The target, a MarR family transcriptional regulator from Actinomycetota: MKNASASEGGQGGVEIFENLVKAVFVFIHEYYRDFNAVLQKYEINYSQYAAILSVYMYGSLSEGDLARMLFVNPSTVSRMVYALEQKGWLESTRDKSDRRKVLVRLSPAGKRKIAGMLRQPAEVLAGLADSLDKEKRDFVYGVIEQINQALLYLTERGKAPAKPT

The starting design, a 66-residue minibinder: SLSRKEMREILKDKVDDAYDAYKKVKEVEDSDDEEEKEEAKIEYLINVVIFVMVIQKIINIILLNQ

Predicted structure:
């Protein structure tokens, strides 16, 4: 019995750190690969996805607001909004108070695309939740809540104080 | 291909693993053995990360197949 109980992983803090870094690197690489494949299926890139998500979250944004949120210049946003309109994701109108401003929202087709995209994942997760007893369901929701709170905290600490909406 | 039932069973297994590790953290949280407490917390972290990763993989599988 040559290595029945042997561990090549010794117990030093350096080895634990190295294994964590490797696991995180593998996860990030696989996530990036898989998520890009999803984006290609929907015929959008990450910048376009970010624009769609921003408009989805806020309902309506000016092109100026979108440029600031995405950290890109206004001409880039104008071309992106045009491309996303042609793909049926967005629609735009002129601001009544300043007709040189362009307001952007999800088109009816864009809203259906988001709803269709999320429907089956949501059904699987709801089925999971229904299959769990209350104690485990509460545990899962608690984990999700902790993750969301940590992400919100880090996001808020990384910004100048935002104006209330 | 992976059925919805199979997806839920895989996810449930990972919930069980994370929940069991959570219970271990609670069992030892008042222990005087700092190494035991640290090992339980690390095991819990690992299982939560696995659960989140498995959720993400299943979501991507669904999105690619629909």
């Amino acid at each position: 019995m040559k290595n029945a109980s042997a561990s090549e992983g010794g117990q030093g803090g350096v080895e634990i750190f190295e294994n964590l870094v490797k696991a995180v690197f593998v996860f990030i690489h696989e996530y990036y690969r898989d998520f890009n494949a999803v984006l290609q299926k929907y015929e959008i890139n990450y910048s376009q996805y970010a624009a769609i998500l921003s408009v989805y979250m806020y309902g309506s944004l000016s092109e100026g607001d979108l440029a600031r949120m995405l950290f890109v210049n206004p001409s880039t946003v104008s071309r992106m909004v045009y491309a996303l309109e042609q793909k049926g994701w967005l629609e735009s109108t002129r601001d009544k108070s300043d007709r040189r401003k362009v307001l952007v929202r999800l088109s009816p087709a864009g809203k259906r695309k988001i709803a269709g995209m999320l429907r089956q994942p949501a059904e699987v997760l709801a089925g999971l939740a229904d299959s769990l007893d209350k104690e485990k369901r509460d545990f899962v929701y608690g984990v999700i809540e902790q993750i969301n709170q940590a992400l919100l905290y880090l996001t808020e600490r990384g910004k100048a104080p935002a104006k209330p909406t | 291909s992976l059925s919805r039932k199979e997806m839920r069973e895989i996810l449930k297994d990972k919930v069980d693993d994370a929940y069991d590790a959570y219970k271990k953290v609670k069992e030892v949280e008042d222990s005087d053995d700092e190494e035991e407490k640290e090992e339980a917390k690390i095991e819990y972290l690992i299982n939560v990360v696995i659960f989140v990763m498995v959720i993400q993989k299943i979501i991507n599988i669904i999105l690619l197949n629909q």

The site was mostly helical and largely hydrophobic. The binder's first helix lay along target V124, L128 and F139, while its second met target F27, Y31, V38 and P121. All structures and outcomes here were computed, and no binding was measured.

Each candidate was built on the baseline, the best design so far. Replaced residues always belong to the binder.

## Candidate 1

R8Y, L11Y, Y19D and L64Y replaced residues touching, respectively, target G127/L128, L128, E135/K136/F139 and A37/V38. In silico, affinity fell far below the baseline. No reliable pose emerged, so contacts could not explain the loss.

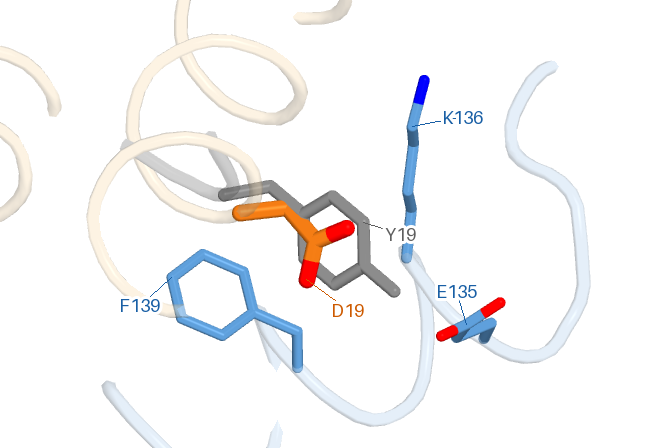
Y19D overlaid on the earlier pose beside target E135, K136 and F139, with the old side chain gray, the new orange and target residues blue. In every panel, a dashed line is a polar contact in that particular model; the discussion ignores those that don't recur across predictions.

## Candidate 2

F51L and M53L put leucines where the second helix met target V140 and F27. The pair seemed neutral for predicted binding. L53 still reached target F27, while L51 had no lasting partner, suggesting that its former ring was dispensable.

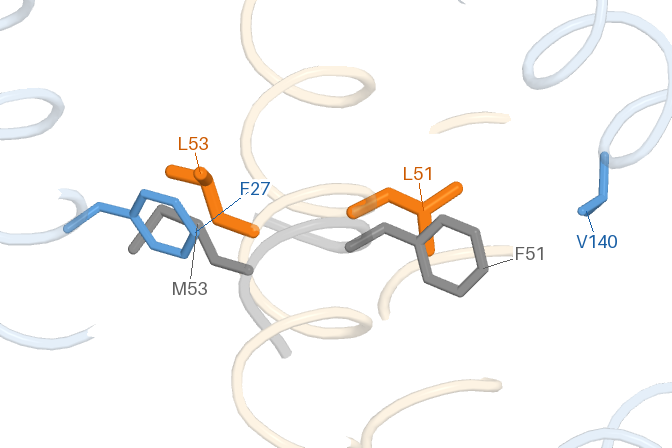
M53L and F51L with target F27 and V140.

## Candidate 3

A18G removed a methyl group resting on target F139, and F51Y added a hydroxyl to the ring against target V140. Carrying both, the binder was predicted to be weaker than the baseline. Both new residues only grazed the target. Glycine may have loosened the helix, or the hydroxyl may have suited its nonpolar surroundings poorly.

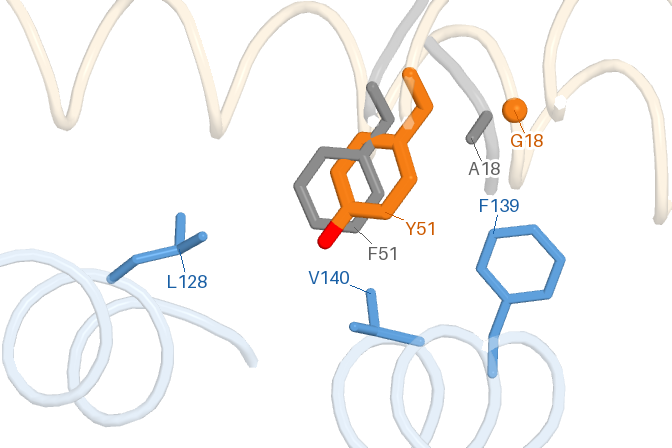
F51Y and A18G with target L128, F139 and V140.

## Candidate 4

N60Y enlarged a residue beside target D34, and I62L reshaped one against target Q120, P121 and V124. Together they had little influence on modelled binding. L62 kept its partners and Y60 spread across target Y31, D34, F35 and V38, but lost hydrogen bonds to target Q120 may have offset that packing.

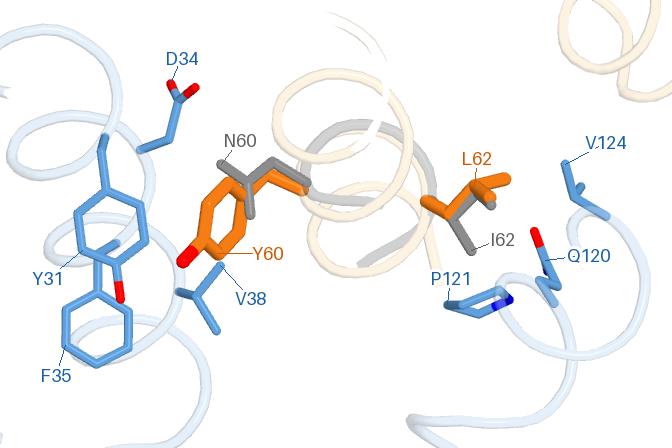
N60Y and I62L with target Y31, D34, F35, V38, Q120, P121 and V124.

## Candidate 5

R8Q, K12A and Y19E altered contacts with target G127/L128, L132 and E135/K136/F139, while L63K replaced a leucine on target V38 and M117. Computed affinity dropped sharply. E19 formed a salt bridge with target K136 but also sat near the like-charged target E135, and K63 lost target M117. Placing charges against hydrophobic surfaces was a plausible cost.

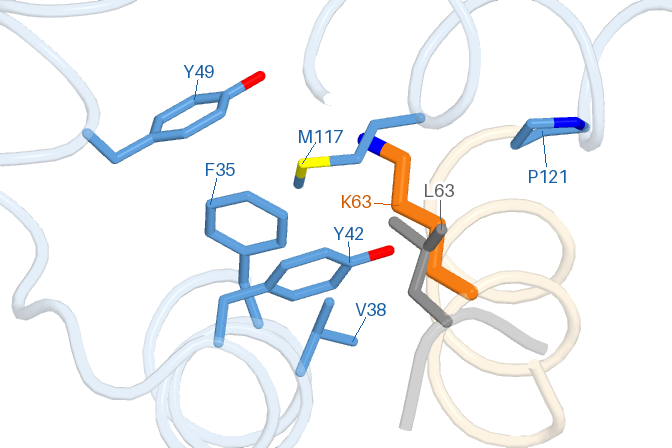
L63K among target F35, V38, Y42, M117 and P121.

## Candidate 6

L11H, M53S and L63F replaced side chains on target L128, F27 and V38/M117, and V52R replaced one skimming target I147. The set appeared to hurt predicted binding badly. H11, S53 and F63 kept those partners, while R52 held none. Added polarity or a bulkier residue 63 might have been responsible, but the contacts did not settle it.

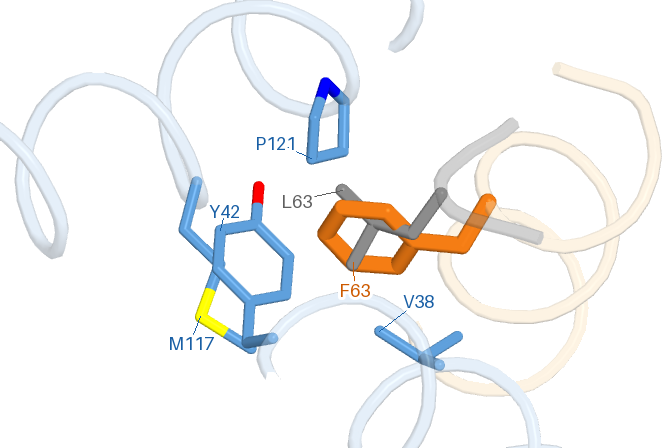
L63F with target V38, Y42, M117 and P121.

## Candidate 7

A18L enlarged a neighbor of target F139, and Y19F removed the hydroxyl that hydrogen-bonded to target E135. With these, the binder was expected to match the baseline. L18 additionally reached target V143, and F19 still lay against target E135, K136 and F139, so the ring probably mattered more than its hydroxyl.

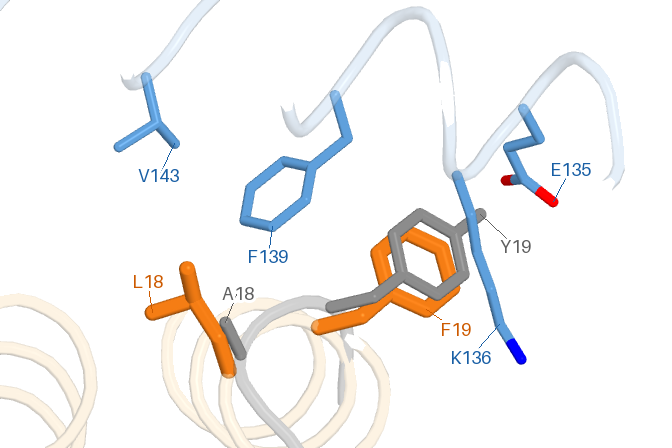
Y19F and A18L with target E135, K136, F139 and V143.

## Candidate 8

E43S changed a residue with no stable partner, and Q56M changed one resting on target Y31. The pair favored binding in the model and became the baseline. M56 touched target F27 as well as Y31, while S43 stayed off the interface. Flexible, nonpolar methionine likely suited those aromatic rings, although neither replacement was tested alone.

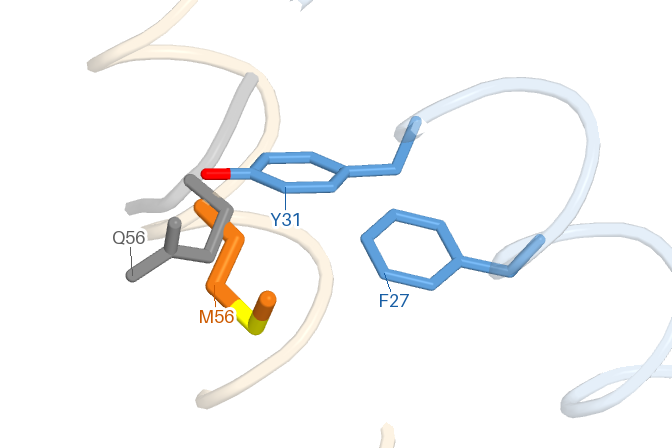
Q56M with target F27 and Y31.

## Candidate 9

Y19V removed the ring against target E135, K136 and F139, and L64H replaced a leucine against target D34, A37 and V38. Predicted affinity declined steeply. V19 retained only target F139, and H64 only a backbone hydrogen bond to target K41. Thinner packing on both helices was the likely cause.

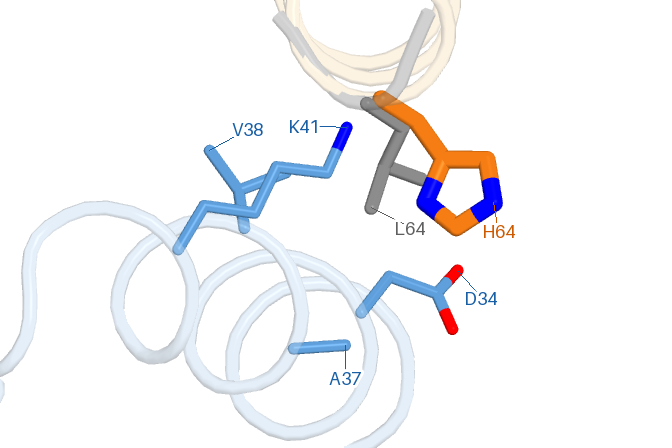
L64H with target D34, A37, V38 and K41.

## Candidate 10

R4V, M53K, L64R and Q66A changed residues contacting, respectively, target Q120/V124, V24/F27, D34/A37/V38/K41 and K41/M117/Q120. The combination looked very damaging to modelled binding. R64 gained a salt bridge to target D34, but K53 lost target V24, and hydrogen bonds to target Y31, M117 and Q120 disappeared. Those losses, or lysine's charge beside target F27, could have explained the drop.

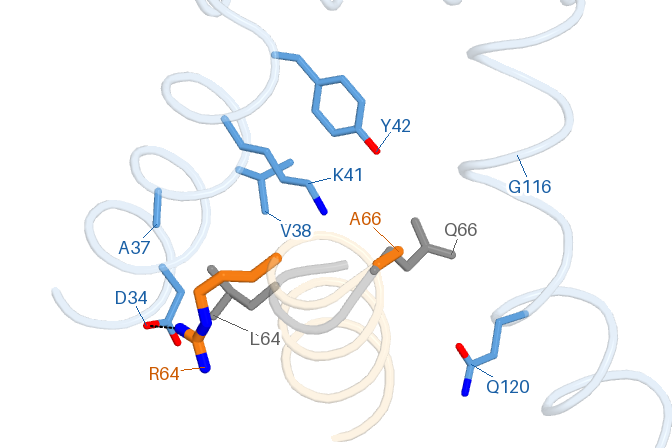
L64R and Q66A with target D34, A37, V38, K41 and Q120.

## Candidate 11

R8I and Y22W changed residues on target G127 and F139. With them came N60V, beside target Y31 and F35, and L64R, beside target D34, A37, V38 and K41. Carrying all four, the binder was predicted to be stronger, and it became the baseline.

I8 and W22 kept their partners, V60 covered target Y31, D34 and F35, and R64 held target V38 and K41. Binder K12 also no longer sat near the like-charged target K136. More nonpolar surface and less repulsion may have helped, but no single replacement could be credited.

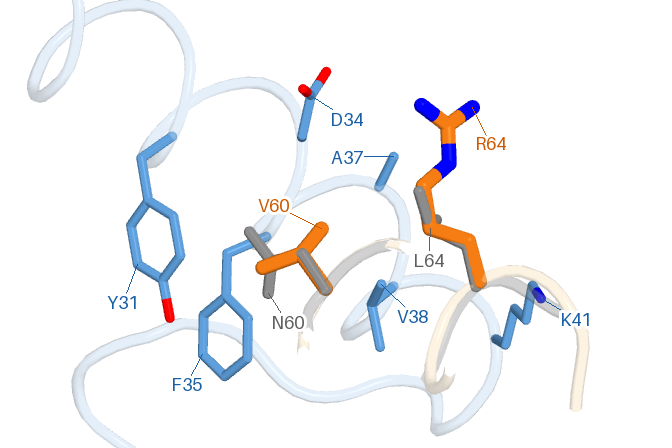
N60V and L64R with target Y31, D34, F35, A37, V38 and K41.

## Candidate 12

R4K altered a salt bridge to target E123, F51I a contact with target V140, V52N a glancing one with target I147, and E35S a position off the interface. Their joint influence on predicted binding was neutral. K4 preserved the bridge, S35 and N52 changed little, and I51 let go of target V140, again suggesting that this contact was optional.

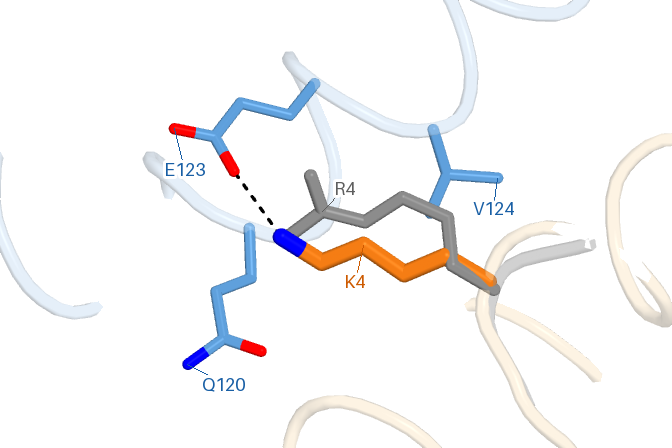
R4K with target Q120, E123 and V124.

## Candidate 13

Y19F again removed the hydroxyl bonded to target E135, while V49I enlarged a residue on target L20. Computed affinity was on par with the baseline. Both kept their packing partners, as might be expected of conservative replacements.

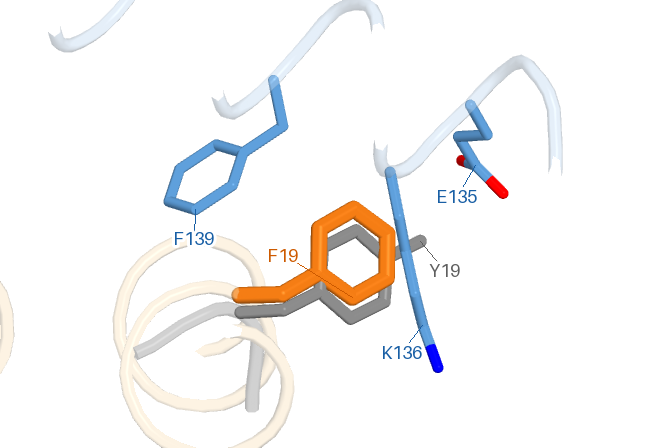
Y19F with target E135, K136 and F139.

## Candidate 14

Y19F, at the same contact with target E135, was paired with K24R, at a position lacking a regular partner. Modelled binding seemed unchanged. F19 packed as before and R24 stayed unengaged, the clearest sign that the hydrogen bond contributed little.

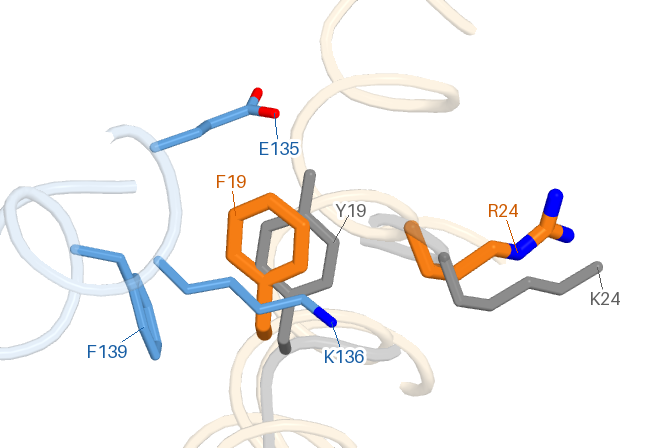
Y19F and K24R with target E135, K136 and F139.

## Candidate 15

K57L replaced a lysine salt-bridged to target D34, and L63P a leucine nestled among target F35, V38, M117 and P121. The resulting binder was predicted to be far weaker. L57 met target F27, E30 and Y31, but P63 kept only target V38. Proline probably underfilled the pocket and distorted the helix end, where binder R64 and Q66 lost hydrogen bonds. The missing salt bridge may also have counted.

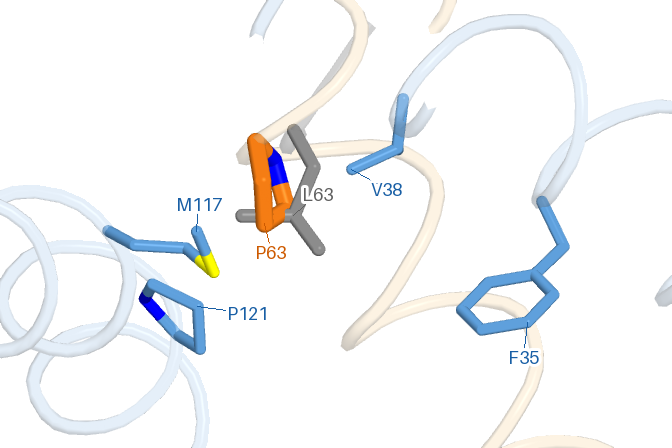
L63P with target F35, V38, M117 and P121.

## Candidate 16

I8S shrank the residue on target G127, and D33Y changed a loop residue off the interface. Together they disfavored binding in the model. S8 hydrogen-bonded to the backbone of target V124, Y33 found no partner, and binder K12 again approached target K136. The new bond may not have repaid the lost packing and renewed repulsion.

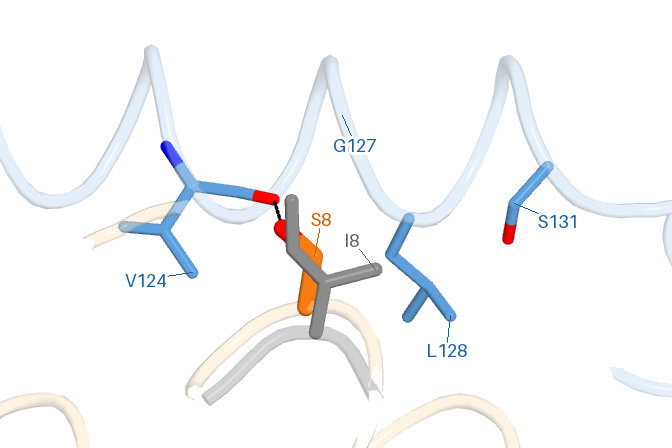
I8S with target V124, G127, L128 and S131.

## The final design

Candidate 11 was best overall, carrying R8I, Y22W, E43S, Q56M, N60V and L64R, with a confidently predicted interface.

Its sequence: SLSRKEMIEILKDKVDDAYDAWKKVKEVEDSDDEEEKEEAKISYLINVVIFVMVIMKIIVIILRNQ

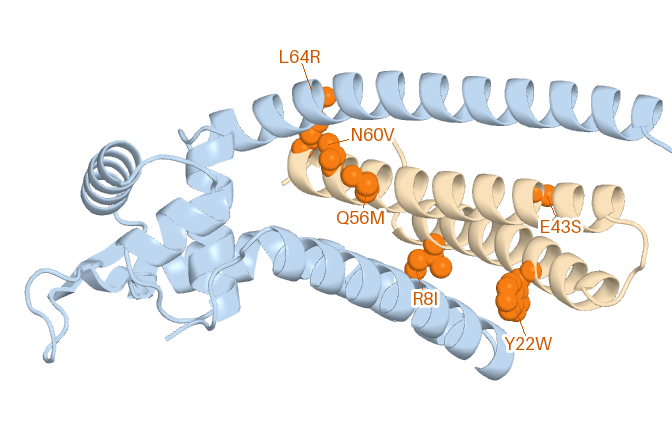
The final complex, with the target pale blue, the binder pale orange and side chains changed from the start as orange spheres.

The predictions favored a mostly hydrophobic face across both binder helices. On the first, that meant I8 and L11 against target G127 and L128, and aromatic rings at 19 and 22 against target F139, with tyrosine or phenylalanine serving at 19. On the second, it meant methionine or leucine at 53, M56 and V60 along target F27, Y31 and F35, and L63 between target V38 and M117. Binder position 4 accepted arginine or lysine opposite target E123, and position 51 tolerated leucine or isoleucine.

Although replacements always came in groups, the predictions argued against losing the ring at binder position 19, putting polar residues at 8, 11 or 53, exchanging L63 for lysine, phenylalanine or proline, and placing glycine at 18. They favored preserving nonpolar packing over trading it for a new salt bridge or hydrogen bond.